The starting design was a helical minibinder of 83 residues, directed at a HIT domain-containing protein, and it could not be placed on that target with any certainty. All structures were predicted, and every effect came from comparing computed interfaces, with nothing measured.

Target sequence: MTCIFCQIAADQLPSAMVYRDPYCMAFMDVHPLGQGHLLLIPLAHVEKLEQLPTVVRQHLYQVFDTLLAAQRRAGFGVEGTHLIVNDGKATNQHIPHAHLHLVPRQRGDGLGFGMRMFMHFTGIFGRRTPLETLRRQALVIAAELDPQALENLAHRTSQLRAESA

Starting design: GMEEIKEVLLKLFDMADEQDANGQQVPLPFIEEFERLIDKLADLVAANAGGMSKWLQRRLKGFIQWFRDALQEMEDKWAARNQ

Predicted complex (target, then binder):
């Protein structure tokens, strides 16, 4: 297995995890485009989101809503957030495992954001943010996950597993 | 060669992080340091063109021009506020 996201999902590589359930996982991007930048991945190894069952894609969107709110309560992306999916070779998808970027923006960050976009998506990556720093940010975001939203997500995953059984 | 280009890109990256951390209007000396580094990057790209793929040359040149345009806009806004 050579997929880095599969290795992270299997706990074979370290990550700054924010959220995990039976269908997906969220963790900090090590080359953040903005402070608090998250990746949300399905645990299933698919290159494109369309390869996932519809109910799993719908679940990912519900998890995205919960993560976005937590990011913002933690102070990341209050002024705005990009949701980016590089789905297919034409978008320079570097890792063939579907993933959603949740990229916080700050007012006046245009120059720095442009630099980070250039380096991130051309593959000339800059320095990795230290894992310790990312784990501290991950803890702050995770602490802002709404308990009621987490309970709702847990009920939905249980229903999905029961229906698939 | 390419090591010097990467070093300049990392300095620009570090300055971009400082800008994001401050979340404030960019002061003129900071804009001028960006300009100095971008000029140095342009010189290094020209000096190392023979050891660089055409694809990478185009991407770096495009990035340099984009950055210069952004800096010119910042300088114009700074000048307008300080007149």
């Amino acid at each position: 297995m050579t997929c880095i996201f599969c290795q992270i999902a299997a706990d074979q590589l370290p990550s700054a995890m924010v959220y995990r359930d039976p269908y997906c996982m969220a963790f900090m991007d090590v080359h953040p485009l903005g402070q608090g930048h998250l990746l949300l991945i399905p645990l299933a190894h698919v290159e494109k989101l369309e390869q996932l069952p519809t109910v799993v894609r719908q679940h990912l969107y519900q998890v995205f809503d919960t993560l976005l709110a937590a990011q913002r309560r933690a102070g990341f992306g209050v002024e705005g957030t990009h949701l980016i999916v590089n789905d297919g070779k034409a978008t320079n998808q570097h890792i063939p495992h579907a993933h959603l970027h949740l990229v916080p923006r700050q007012r006046g960050d245009g120059l720095g954001f442009g630099m980070r976009m250039f380096m991130h998506f051309t593959g000339i990556f800059g320095r990795r943010t230290p894992l310790e720093t990312l784990r501290r940010q991950a803890l702050v975001i995770a602490a802002e996950l709404d308990p009621q939203a987490l309970e709702n997500l847990a009920h939905r995953t249980s229903q999905l597993r029961a229906e698939s059984a | 060669g390419m090591e010097e280009i990467k070093e300049v890109l990392l300095k620009l990256f570090d300055m971009a992080d400082e800008q994001d951390a401050n979340g404030q209007q960019v002061p003129l000396p900071f804009i001028e340091e960006f300009e100095r580094l971008i000029d140095k990057l342009a010189d290094l790209v020209a000096a190392n063109a023979g050891g660089m793929s055409k694809w990478l040359q185009r991407r770096l040149k495009g990035f340099i021009q984009w950055f210069r345009d952004a800096l010119q806009e910042m300088e114009d806004k700074w000048a307008a506020r300080n007149q």

Each candidate was made from the best design so far, the incumbent, and compared with it.

W66Q/F67W was computed to be unfavorable. In the binder's third helix, one aromatic residue became polar and its neighbor grew larger. Neither design had a dependable pose, so contacts could not explain the result.

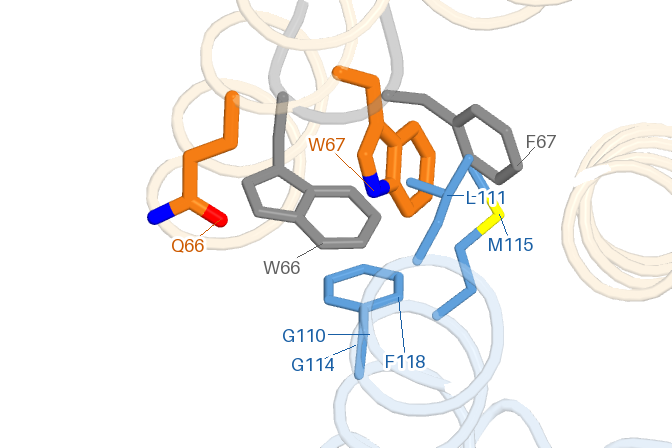
W66Q/F67W near target Leu111, Met115 and Phe118, with old side chains in gray, new ones in orange and target residues in blue. In every panel, a dashed line is a polar contact in that particular model; some don't hold up in repeat predictions, and the text doesn't count them.

With F63L, the modelled interaction got weaker. The swap replaced a ring in helix 3 with a smaller aliphatic group, but the binder's placement remained uncertain, and so did the cause.

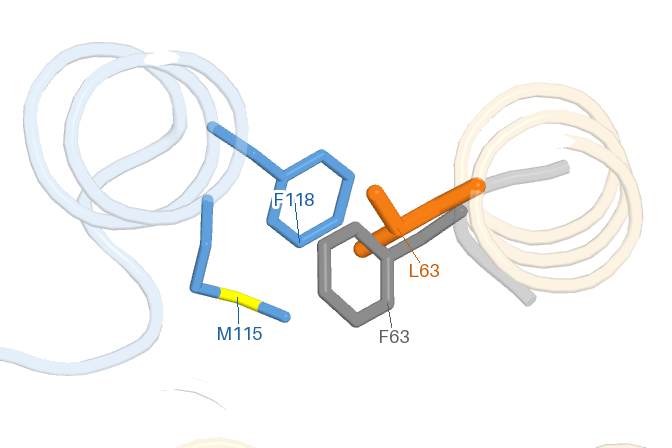
F63L beside target Met115 and Phe118.

F34V/W66S was predicted to be deleterious. It removed aromatic bulk from helices 2 and 3, again without a reliable pose, and neither swap could be blamed alone.

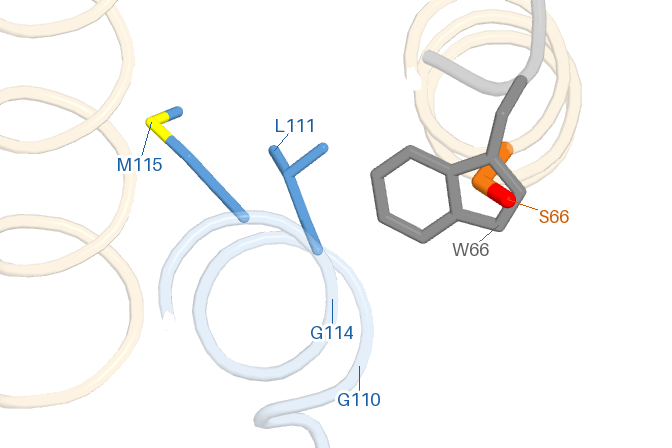
W66S with target Gly110, Leu111, Gly114 and Met115.

F13E made the modelled interaction far stronger and became the incumbent. The binder now took a defined position, with Glu13 in helix 1 lying against target Met115 and Arg116 and forming a salt bridge to the arginine. A flexible polar side chain probably suited this charged edge of a hydrophobic patch better than a phenyl ring, though the swap did not show that the charge itself was needed.

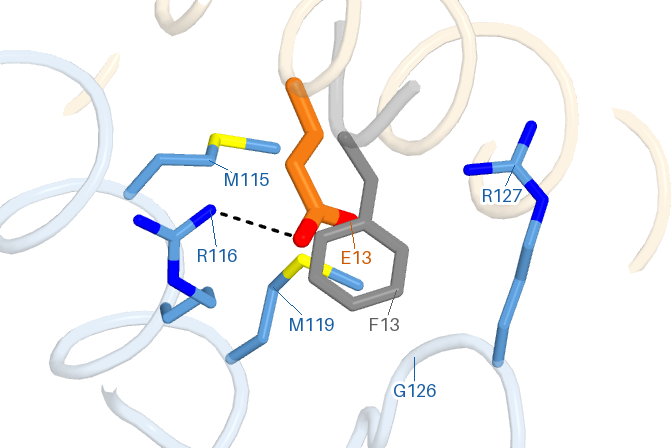
F13E among target Met115, Arg116, Met119 and Arg127.

A16L/L60R was computed to be highly unfavorable. Binder Ala16 had touched target Leu111, and binder Leu60 had rested on target Phe118, but the candidate could no longer be placed reliably. Crowding at position 16 or a charge against the hydrophobic patch could each have been responsible.

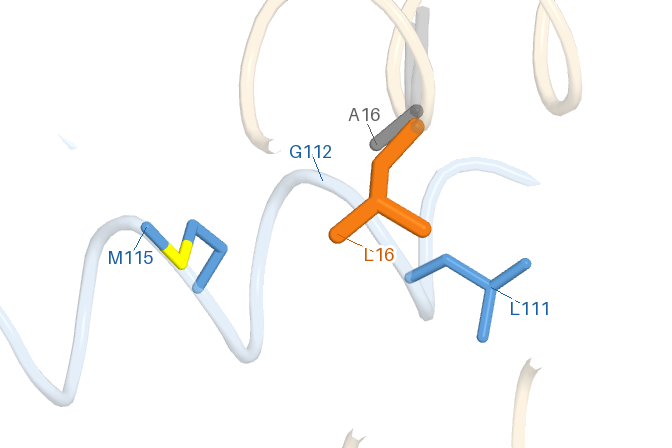
A16L next to target Leu111, Gly112 and Met115.

L9F weakened the modelled interaction. Leu9 in helix 1 had reached target Met115, Phe118 and Ile124, whereas phenylalanine missed Ile124. Binder Lys6 also lost its hydrogen bond to the backbone of target Phe125, suggesting that the larger ring disturbed the fit along that loop.

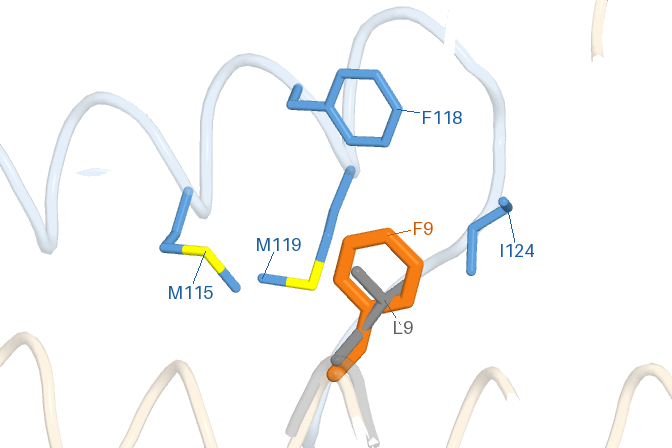
L9F with target Met115, Phe118, Met119 and Ile124.

L60F/F67W was predicted to be beneficial, and both swaps joined F13E in the incumbent. In helix 3, Phe60 kept the contact with target Phe118 and added Ile124, while Trp67 covered target Leu111 and Met115 as phenylalanine had. Binder Leu56 also gained Ile124, although binder Leu9 lost both it and Met115. The larger rings may have filled the hydrophobic surface better, but their contributions were not separated.

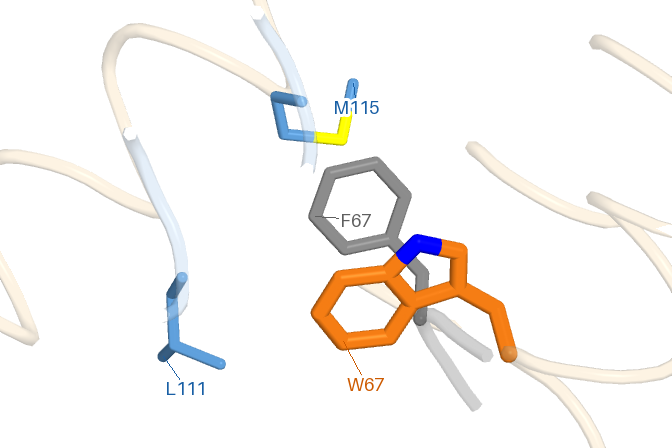
F67W beside target Leu111 and Met115.

K6H/F63V was neutral in the prediction and was not kept. Binder His6 preserved the hydrogen bond to the backbone of target Phe125 but gave up Gly126. Binder Val63 retained target Phe118 and lost Met115. New contacts from binder Trp66 to target Leu111 and Gly114 may have compensated.

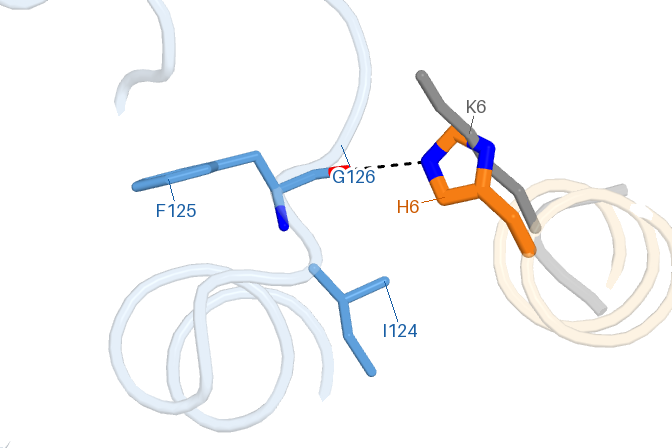
K6H alongside target Ile124, Phe125 and Gly126.

Q19A left the modelled interaction essentially unchanged, and the incumbent stayed. Gln19 in helix 1 had leaned on target Leu111, which alanine only grazed. Binder Gln24 and Trp66 picked up that leucine, so the glutamine's contact appeared replaceable.

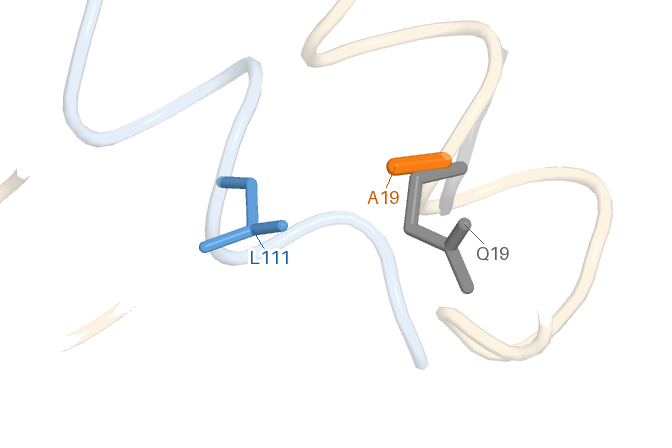
Q19A near target Leu111.

With E13F, the modelled interaction became much weaker. The restored phenylalanine still met target Met115, Arg116 and Met119, but it could not form the salt bridge. Binder Lys6 and Leu10 also lost contact with target Gly126 and Arg127, respectively. Covering the same residues was apparently not enough without a polar group beside Arg116.

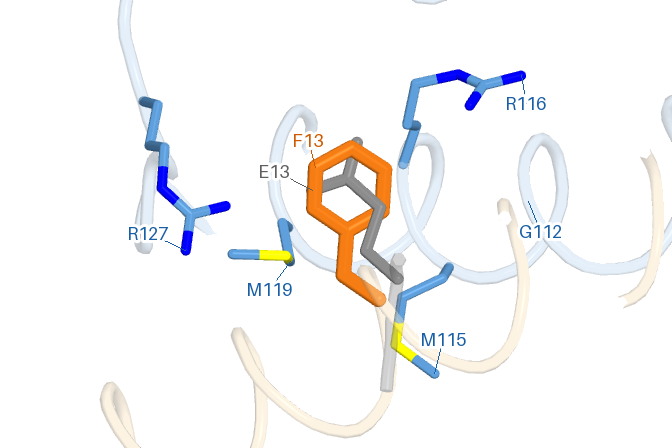
E13F amid target Met115, Arg116, Met119 and Arg127.

L12K/D14N was predicted to be severely deleterious. In helix 1, Leu12 had packed against target Met115, and Asp14 had paired with target Arg127. The swaps put a positive charge at a hydrophobic contact and neutralized an acid facing a basic residue. Either could explain why the candidate had no trustworthy pose.

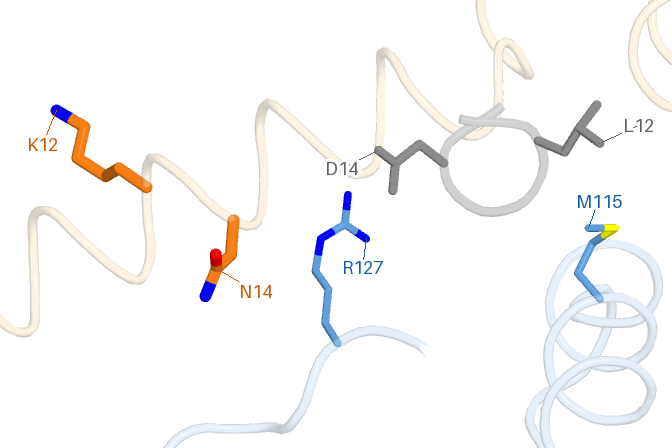
L12K/D14N laid onto the incumbent's pose, with target Met115 and Arg127.

For L9P/F63Y, the computed effect was strongly unfavorable. Binder Leu9 had contacted target Phe118 and Met119, and binder Phe63 had contacted target Met115 and Phe118, but the placement now became uncertain. Proline plausibly disrupted helix 1, though a cost from the tyrosine hydroxyl could not be excluded.

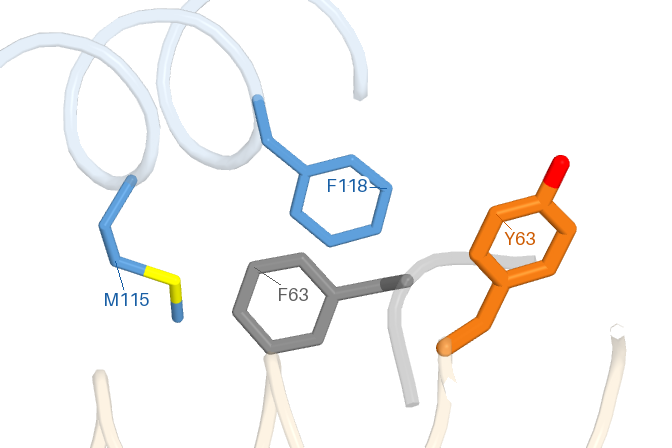
F63Y with target Met115 and Phe118.

D17H/Q19F gave a weaker modelled interaction. Binder Asp17 had formed a salt bridge with target Arg116, whereas histidine merely brushed target Gly112. Binder Phe19 still touched target Leu111. The lost charge pair seemed the likelier cause, although neither swap was tried alone.

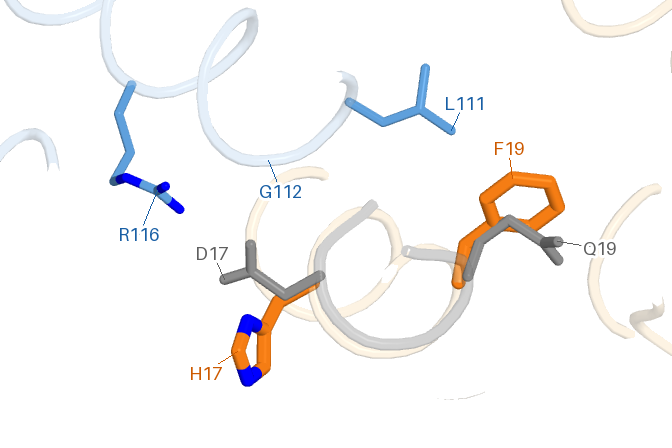
D17H/Q19F near target Leu111, Gly112 and Arg116.

F63H made little predicted difference and was not carried forward. Binder His63 stayed on target Phe118 and released Met115, which binder Ala16 and Phe34 then contacted. As with valine, the surrounding interface seemed able to absorb the change.

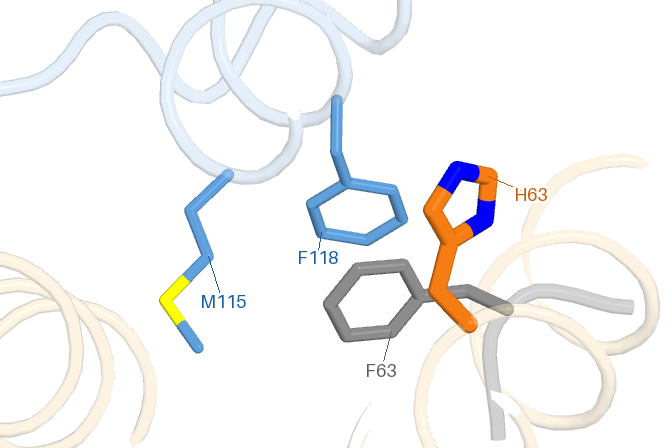
F63H next to target Met115 and Phe118.

E13Q was computed to be about neutral, leaving the incumbent in place. Binder Gln13 still lay against target Met115 and Arg116, without the salt bridge or the Met119 contact. Set beside the large penalty for phenylalanine, this suggested that polarity and shape mattered more here than charge, perhaps because binder Asp17 also paired with Arg116.

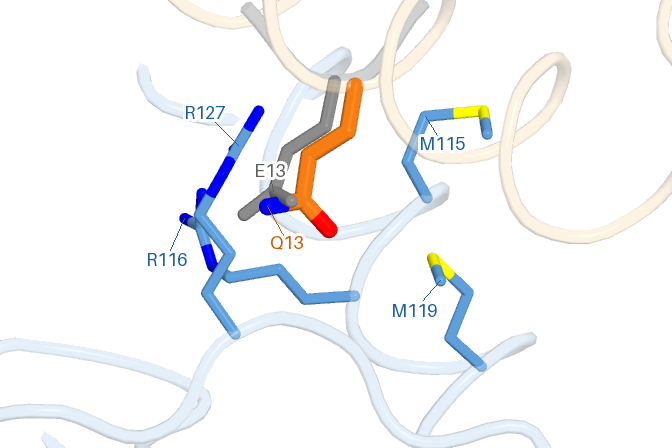
E13Q with target Met115, Arg116, Met119 and Arg127.

F60Y was predicted to be deleterious. Binder Tyr60 kept target Phe118 but lost Ile124, and binder Leu9 shifted from Phe118 to Ile124. A new salt bridge between binder Glu13 and target Arg127 did not make up the difference. The added hydroxyl was probably a poor match for this nonpolar site.

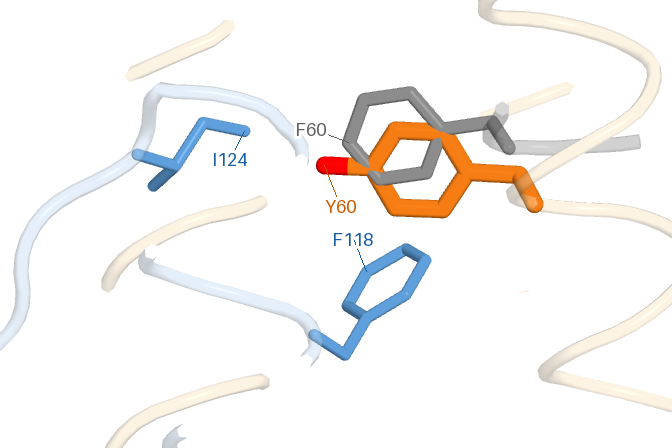
F60Y beside target Phe118 and Ile124.

The best design overall carried F13E/L60F/F67W. Its modelled interaction was far stronger than that of the start, with a confidently predicted interface formed by helices 1 and 3.

Final design: GMEEIKEVLLKLEDMADEQDANGQQVPLPFIEEFERLIDKLADLVAANAGGMSKWLQRRFKGFIQWWRDALQEMEDKWAARNQ

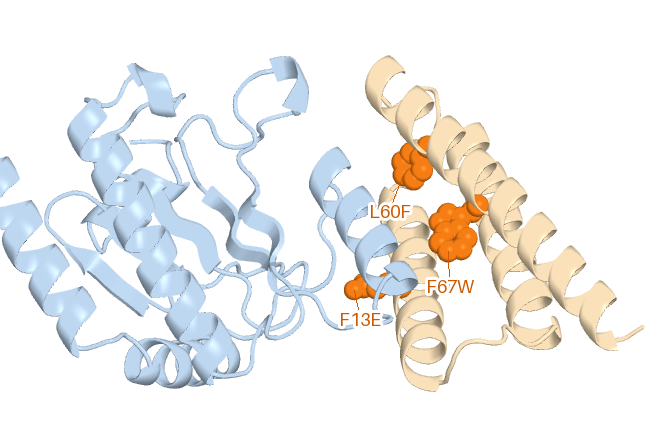
The whole final complex, with the target in pale blue, the binder in pale orange and the side chains that differ from the start as orange spheres.

The predictions favored a binder that covered the target's hydrophobic helix face, made of Leu111, Met115, Phe118 and Met119, along with Ile124 in the adjoining loop. Binder Leu9, Leu12 and Ala16 supplied aliphatic packing from helix 1. From helix 3, Phe60 and Trp67 were favored as a pair, while Trp55, Leu56 and Arg59 extended the contact around target Thr122.

At the rim, the predictions favored polar side chains: glutamate or glutamine at binder position 13, with acidic Asp14 and Asp17 facing target Arg127 and Arg116. Binder Lys6 and Asp20 added hydrogen bonds to the target backbone. There was some latitude for histidine at binder position 6, alanine at 19, and histidine or valine at 63, although leucine at 63 had been unfavorable in the starting design.

The clearest things to avoid in the binder were phenylalanine at 13 or 9 and tyrosine at 60. On the less direct evidence of paired swaps, the predictions also disfavored positive charge at 12 or 60, extra bulk at 16, proline within helix 1, and loss of the acid at 14 or 17.